The starting design is a helical minibinder of 65 residues, modelled against CD177. All structures and binding effects here are model predictions, and experiments might show something different.

Target sequence: LLAFLGVTFLLPDVQTLYCQWGTVEVVKNVSELPYEWTNSQTTCETGEGCRETAILIKNGPQVTLLLSKGCTMEKDQEATVTEHRAGPGLSIISYTRVCRHGFFCNDLSTTDRLSGLPTATGANPECWRGQGRGTWREEDRTE

Starting binder: QDKERRRRILKALYEIYQEMKKSSGSDSPEVDKQILKLMSKAAKRLLGEAFSPEEMLEIFRKLAQ

The two are predicted to dock like this:
Amino acid sequence: LLAFLGVTFLLPDVQTLYCQWGTVEVVKNVSELPYEWTNSQTTCETGEGCRETAILIKNGPQVTLLLSKGCTMEKDQEATVTEHRAGPGLSIISYTRVCRHGFFCNDLSTTDRLSGLPTATGANPECWRGQGRGTWREEDRTE
Amino acid sequence: QDKERRRRILKALYEIYQEMKKSSGSDSPEVDKQILKLMSKAAKRLLGEAFSPEEMLEIFRKLAQ
Repeated sequence: LLAFLGVTFLLPDVQTLYCQWGTVEVVKNVSELPYEWTNSQTTCETGEGCRETAILIKNGPQVTLLLSKGCTMEKDQEATVTEHRAGPGLSIISYTRVCRHGFFCNDLSTTDRLSGLPTATGANPECWRGQGRGTWREEDRTE
Repeated sequence: QDKERRRRILKALYEIYQEMKKSSGSDSPEVDKQILKLMSKAAKRLLGEAFSPEEMLEIFRKLAQ
């Protein structure tokens, strides 16, 4: 043990993270939101961080989630969520993050974090959001 | 009307592509390819059209003009 610690302290201190890994591609009805998923895990190479990227498509009552997680050499990037309205009843949410603050930090696992939990106002709002039915950026108790 | 819906969807995907590239802070070809793969999957789901990442890029280039 002490020999291993001695060797470690003599070498450059390099970070090796475990990250979530995998893809999700699912189609759901808005009544099934919030949707939760799990991903596999992997050991990243020295210096890599954890990446997660997702697209949530709401097309009327249908919601499609496209998500990818893995390792990356890119710089850390705070969680960034944007929403694009592409027509009546059609919205697309994009999400991306790169993190190095801990093992498995790319831990997006629920649609609640993509859209918040907005209060729906009739049939027109982005109804993929859970309790409250507000804008995409509101959170609620379903976490 | 189907043509207009297609145009709006492709324009929205182009805007998302631009935002993801901007947020990455990177001009890396690997990052660009990963984003284009997502755009290709989104186009398949929204339009029923199977575009390669390269074809998606060409479509986006035309939209940028």

The binder lays its first two helices across the target's strands. On helix 1, R8 hydrogen-bonds to the backbone of target A86, I9 meets target L90, I16 rests on target H84 and I92, and M20 lies over target T53 and I55. On helix 2, L38 touches target T53, K41 leans on target L66, R45 forms a salt bridge with target E25, and L46 sits against a hydrophobic patch. This design is the first reference, and each variant is built on the current reference and compared with it.

The first variant is S24A, at a helix 1 serine that only grazes the target's Q77. Predicted binding is about the same, so the reference stays. The alanine brushes target E74 and Q77, and the hydroxyl seems to contribute little in this design.

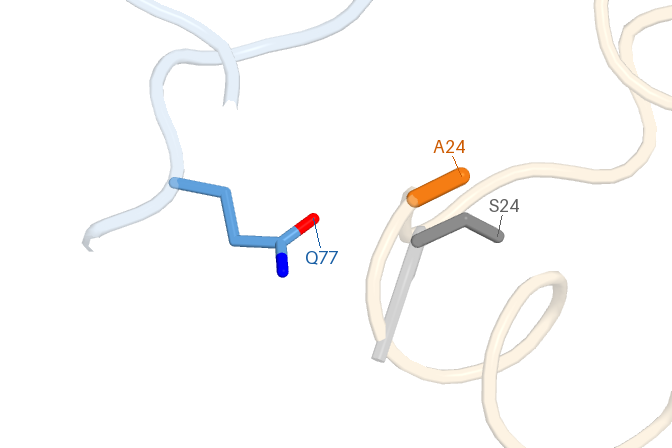
S24A beside target Q77, with the old side chain in gray, the new one in orange and the target in blue. Each close-up shows one of several predicted models, with close polar atoms joined by dashes; some don't hold up in repeat predictions, and the text doesn't count them.

R45G+L46M changes two neighbors on helix 2. R45 pairs with the target's E25 and touches its T64, while L46 contacts target I57, L90 and I92. The pair is predicted to weaken binding greatly and is dropped. The variant cannot be placed reliably on the target. Glycine cannot make a salt bridge and tends to destabilize helices, but either swap could be responsible.

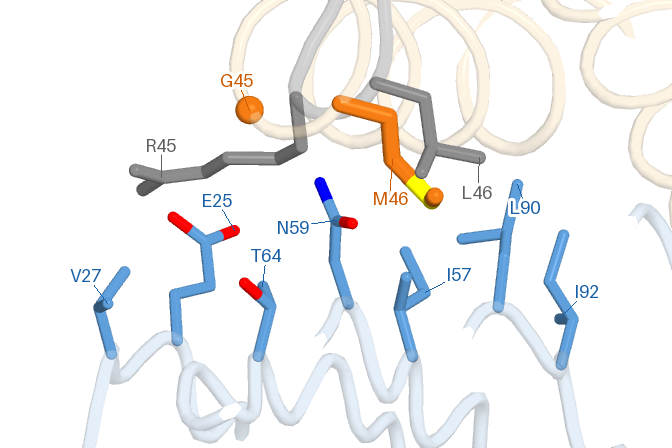
R45G and L46M, with target residues including E25, I57, T64, L90 and I92.

I16W+S24E replaces the isoleucine resting on target H84 and I92, along with the serine near target Q77. This variant comes out far behind in the prediction and is set aside. No dependable binding arrangement emerges. Tryptophan may be too bulky for the site, though the added charge could also matter.

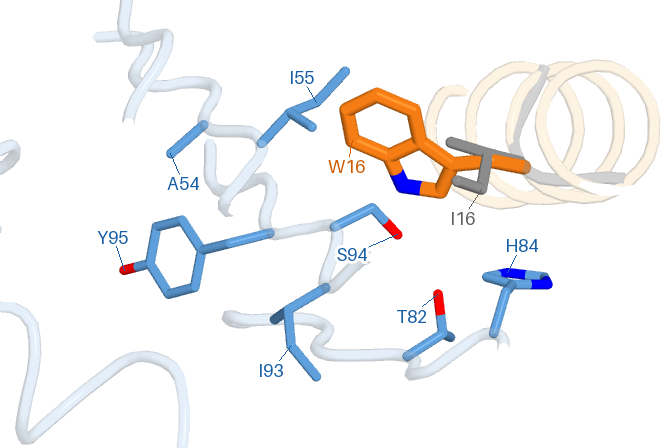
I16W laid onto the earlier design's pose, near target I55, T82, H84 and S94.

E15T shortens a helix 1 glutamate that makes only light contact with target H84. The prediction hardly moves, and the swap is not kept. Threonine settles against the histidine, while the binder's E19 gains hydrogen bonds to target T82 and H84. These added contacts bring no clear benefit.

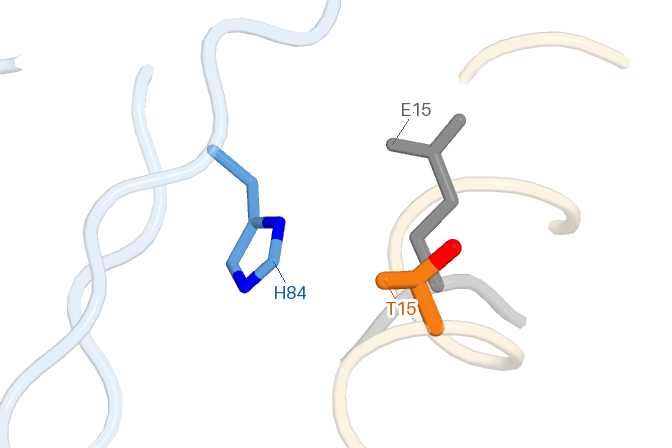
E15T next to target H84.

In S28N+R45L, a loop serine with no lasting target contact changes along with the arginine that pairs with target E25. The result is a much poorer predicted binder, and the reference holds. The variant's position on the target is uncertain. Losing the positive charge is a plausible cause, although an effect on the loop cannot be excluded.

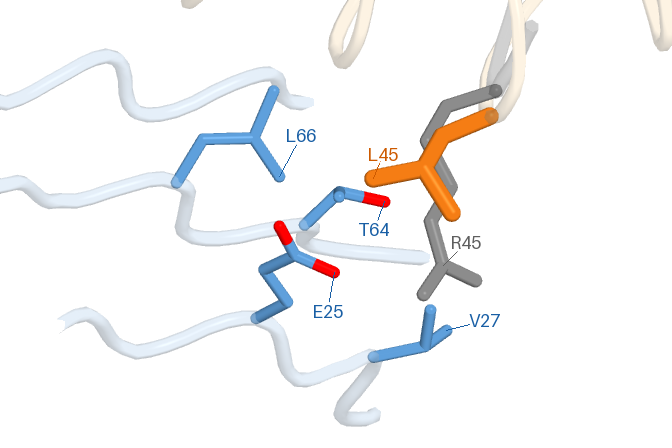
R45L with target E25, V27, T64 and L66.

R8Y+R45L replaces two arginines, one bonded to the backbone of target A86 and the other paired with target E25. The combination is computed to be highly unfavorable and is discarded. Tyrosine still touches target A86 and leucine touches target T64, but both polar interactions are gone. Every variant lacking R45 has fared badly, which points to its importance, though it has not been changed alone.

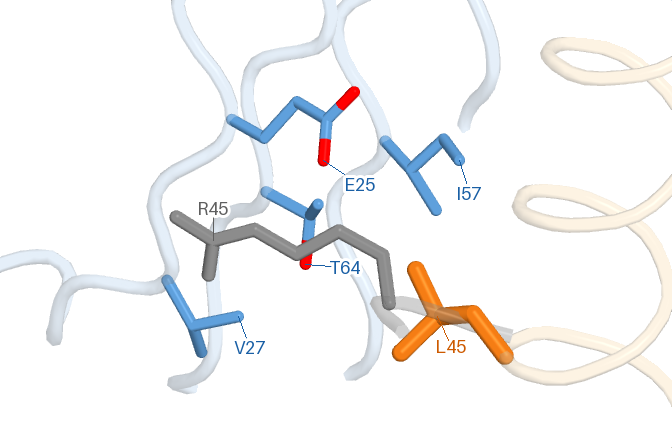
R45L among target E25, V27, I57 and T64.

Next is M20L, at the helix 1 methionine lying over target T53 and I55. It is predicted to strengthen binding and becomes the reference. Leucine keeps target T53 and reaches target T96, while the binder's M39 takes up contact with target I55. A branched, less flexible hydrophobic side chain may fit these strands with less freedom to lose on binding.

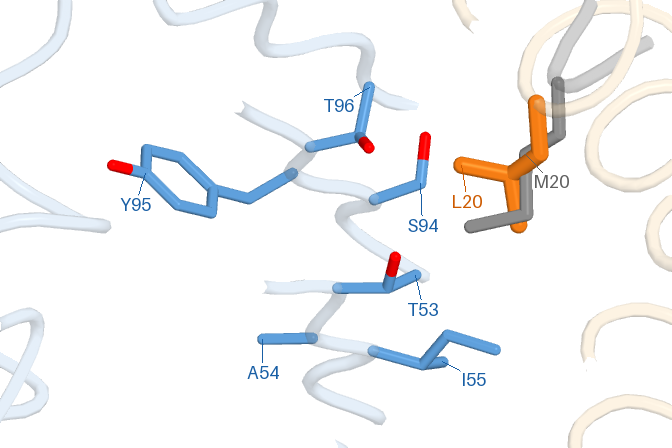
M20L over target T53, I55, S94 and T96.

A12I+S26D alters a helix 1 alanine against target A86 and a loop serine against target E74. The variant comes out ahead in the prediction, so both swaps join M20L in the reference. I12 spans target H84 and A86, whereas D26 has no stable partner. The binder's E15 and E19 now hydrogen-bond to target H84, and S23 to target Q77, although I9 loosens from target L90. Fuller coverage of the histidine is a likely reason, but the two swaps' effects cannot be separated.

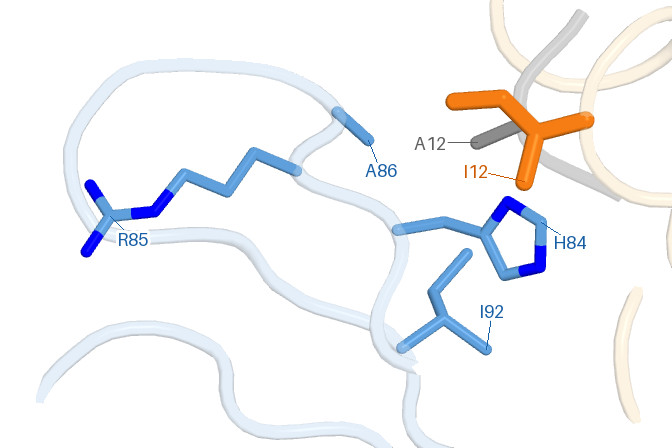
A12I beside target H84, R85, A86 and I92.

L46M now appears alone, at the leucine contacting target I57, L90 and I92. It makes a far poorer predicted binder, and leucine stays. Methionine reaches the same residues, and the binder's E15 loses its hydrogen bond to target H84. The contacts scarcely explain so large a drop, but the patch may prefer leucine's shape.

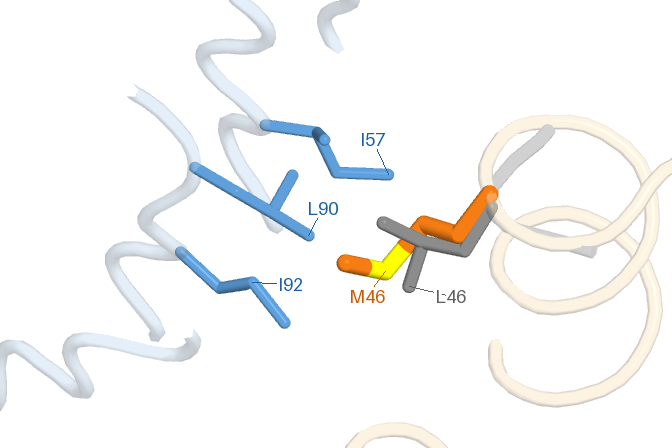
L46M against target I57, L90 and I92.

I16L+L20Q changes the middle of helix 1, where I16 touches target H84, I92 and S94, and L20 touches target T53 and T96. Together they are predicted to weaken binding sharply, and neither is kept. L16 retains target H84 and I92, and Q20 hydrogen-bonds to target S94, but the binder's L38 loses target T53 and S23 loses its bond to target Q77. The new hydrogen bond probably cannot repay the loss of nonpolar packing.

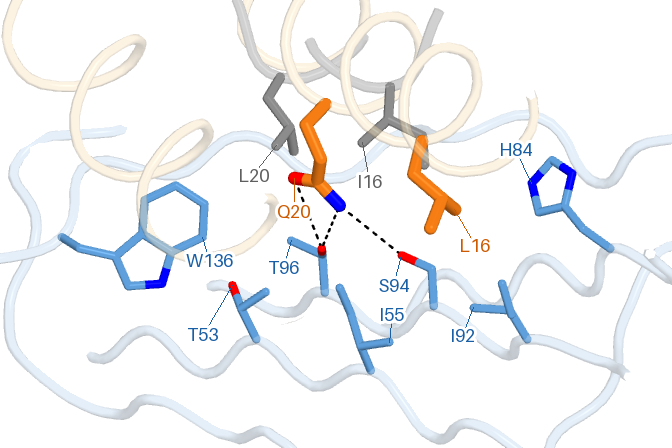
I16L and L20Q, with target T53, I55, H84, I92, S94 and T96.

I16S+L46I swaps the same isoleucine together with the leucine on target I57, L90 and I92. The prediction puts this variant far behind, leaving the reference unchanged. The binder shifts, with S16 meeting target I55 and I46 keeping only target I57 and L90. Neither now covers target I92, and the hydrogen bonds to target H84 disappear. Serine may be too small and polar here, and isoleucine's different branching may add to the damage.

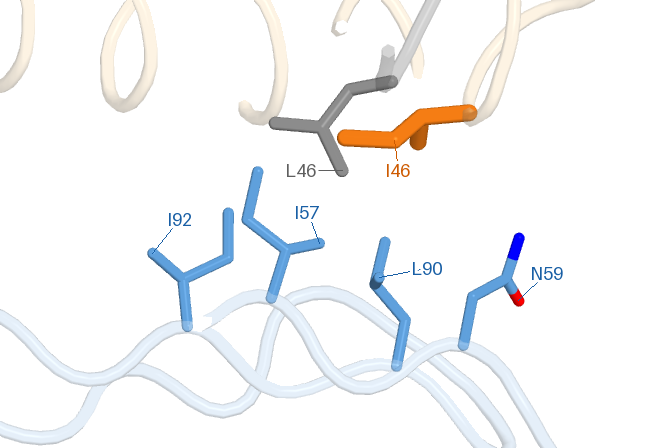
L46I near target I57, N59, L90 and I92.

S23A removes the hydroxyl from a helix 1 serine that hydrogen-bonds to target Q77. Computed binding is essentially level, so serine remains. Alanine only skims that glutamine, suggesting that the bond is worth little, perhaps because water can replace it.

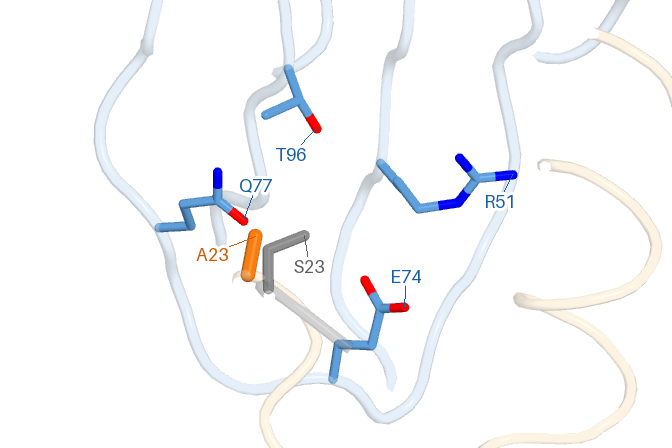
S23A with target R51, E74, Q77 and T96.

E19D+V31A shortens a side chain on each of the first two helices. E19 touches target T82 and hydrogen-bonds to target H84 and S94, while V31 rests on target R51 and E74. The pair is computed to be unfavorable and is dropped. D19 hardly reaches target T82 and H84, A31 has no lasting contact, and the binder's L38 comes away from target L66, L67 and S68. Looser seating of helix 2 could account for the loss.

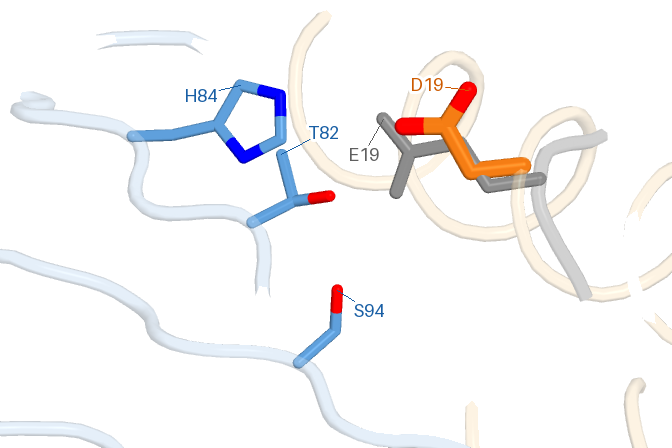
E19D facing target T82, H84 and S94.

In I9T+K41L, the isoleucine lies just within reach of target A86 and L90, and the lysine leans on target L66 while forming a salt bridge with target E25. This is a poorer predicted binder and goes no further. T9 makes no persistent contact, and L41 keeps target L66 but cannot pair with the glutamate. The binder's E19 also loses its bond to target H84. The missing charge may matter, as suspected at position 45.

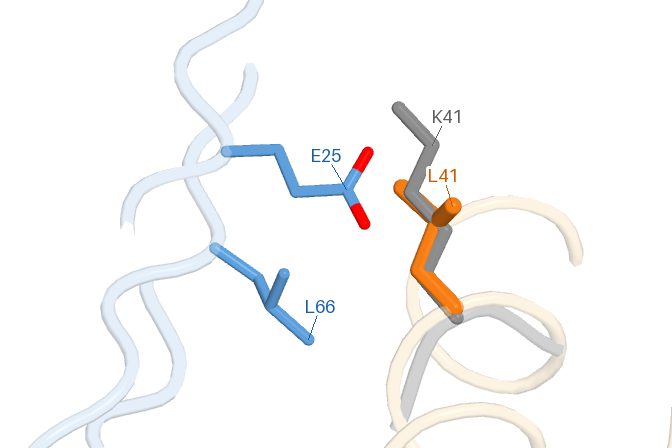
K41L beside target E25 and L66.

E19D+S24A combines two swaps seen earlier. In the reference, E19 engages target T82, H84 and S94, and S24 hydrogen-bonds to target E74. The combination is computed to be favorable and becomes the reference. Both new side chains touch the target only lightly, but the binder's I16 and L20 gain contact with target I55, and a backbone hydrogen bond from K22 replaces the bond from S23 to target Q77. Smaller side chains may let helix 1 settle more snugly. Neither swap brought a gain before, so their value appears to depend on their surroundings.

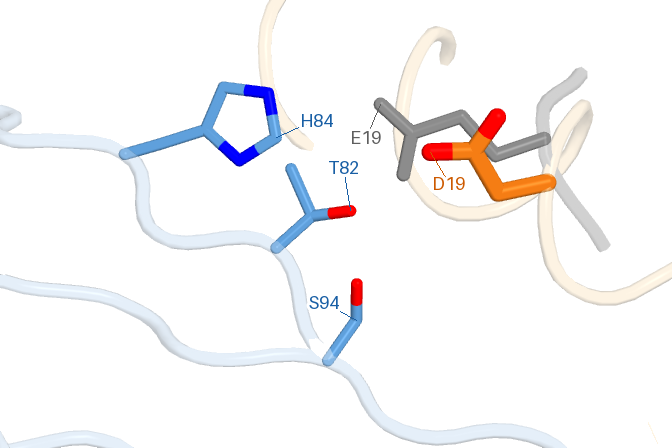
E19D near target T82, H84 and S94.

L63I changes a helix 3 leucine that has no regular contact with the target. Predicted binding stays much as it was, and the swap is left out. Isoleucine makes no contact either, as expected for a position away from the interface.

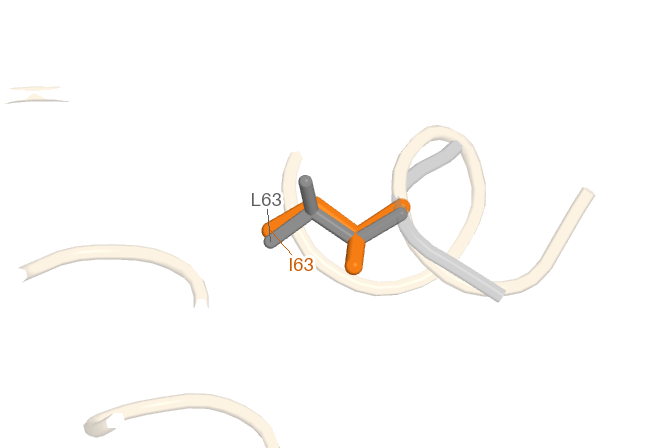
L63I, with no target residue close enough to be drawn.

E15A+S23A trims the glutamate bonded to target H84 and the serine that now makes a backbone hydrogen bond with target T72. It comes out behind in the prediction, and the reference stands. A15 only brushes the histidine, while A23 rests on target T96. Because S23A was neutral in an earlier reference, the lost glutamate bond is the likelier cause, although threonine was tolerated at position 15 before that bond formed.

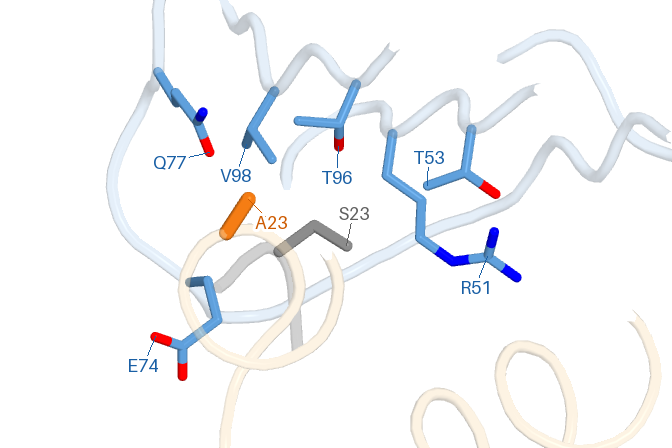
S23A among target residues including T53, E74, Q77 and T96.

R5W+Q34F puts aromatic rings where R5 grazes target L90 and Q34 grazes target R51 and S68. The swaps are predicted to weaken binding and are not adopted. W5 lies against target L90 and F34 against target R51, but the binder moves. Its I16 and L20 lose target I55, and its E30 approaches the like-charged target E48. Bulk at the edges seems to cost packing in the center.

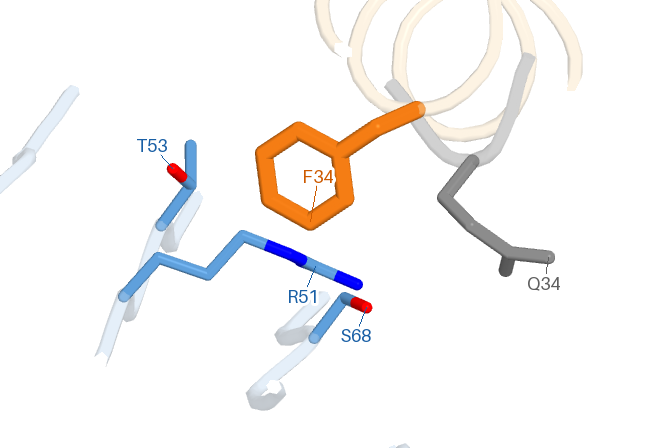
Q34F next to target R51, T53 and S68.

The best design overall carries A12I+E19D+M20L+S24A+S26D. It is a far better predicted binder than the start, and its interface is modelled with confidence.

Final binder: QDKERRRRILKILYEIYQDLKKSAGDDSPEVDKQILKLMSKAAKRLLGEAFSPEEMLEIFRKLAQ

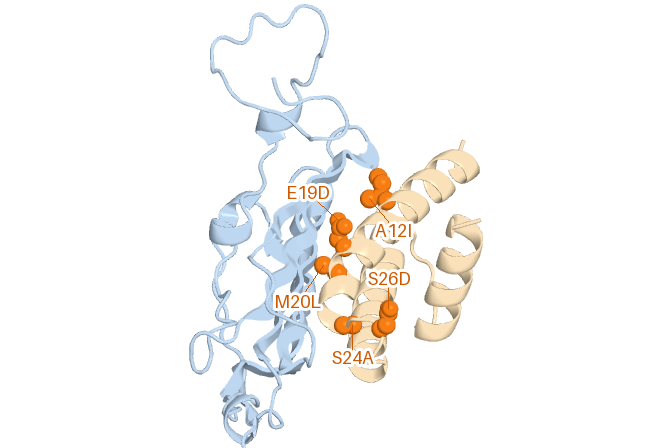
The final complex, with the target in pale blue, the binder in pale orange and the side chains that differ from the start as orange spheres.

The predictions favor a binder that covers CD177's strands with closely fitted, branched hydrophobic side chains. On helix 1, I12 covers target H84 and A86, I16 sits between target I55, H84 and I92, and L20 lies on target T53 and I55. On helix 2, L38 spans target T53 and L66 to S68, and L46 meets target I57 and I92. Leucine at positions 20 and 46 has the clearest support, since it beats methionine in a single swap at each.

Around this core, the predictions favor positive K41 and R45 near target E25 and a hydrogen-bonding partner for target H84 at position 15. Small residues suit positions 19 and 24 when introduced together. They disfavor polar residues at 16 and 20, loss of charge at 41 or 45, and large aromatics in the core or at its edges, though these lessons all come from paired swaps.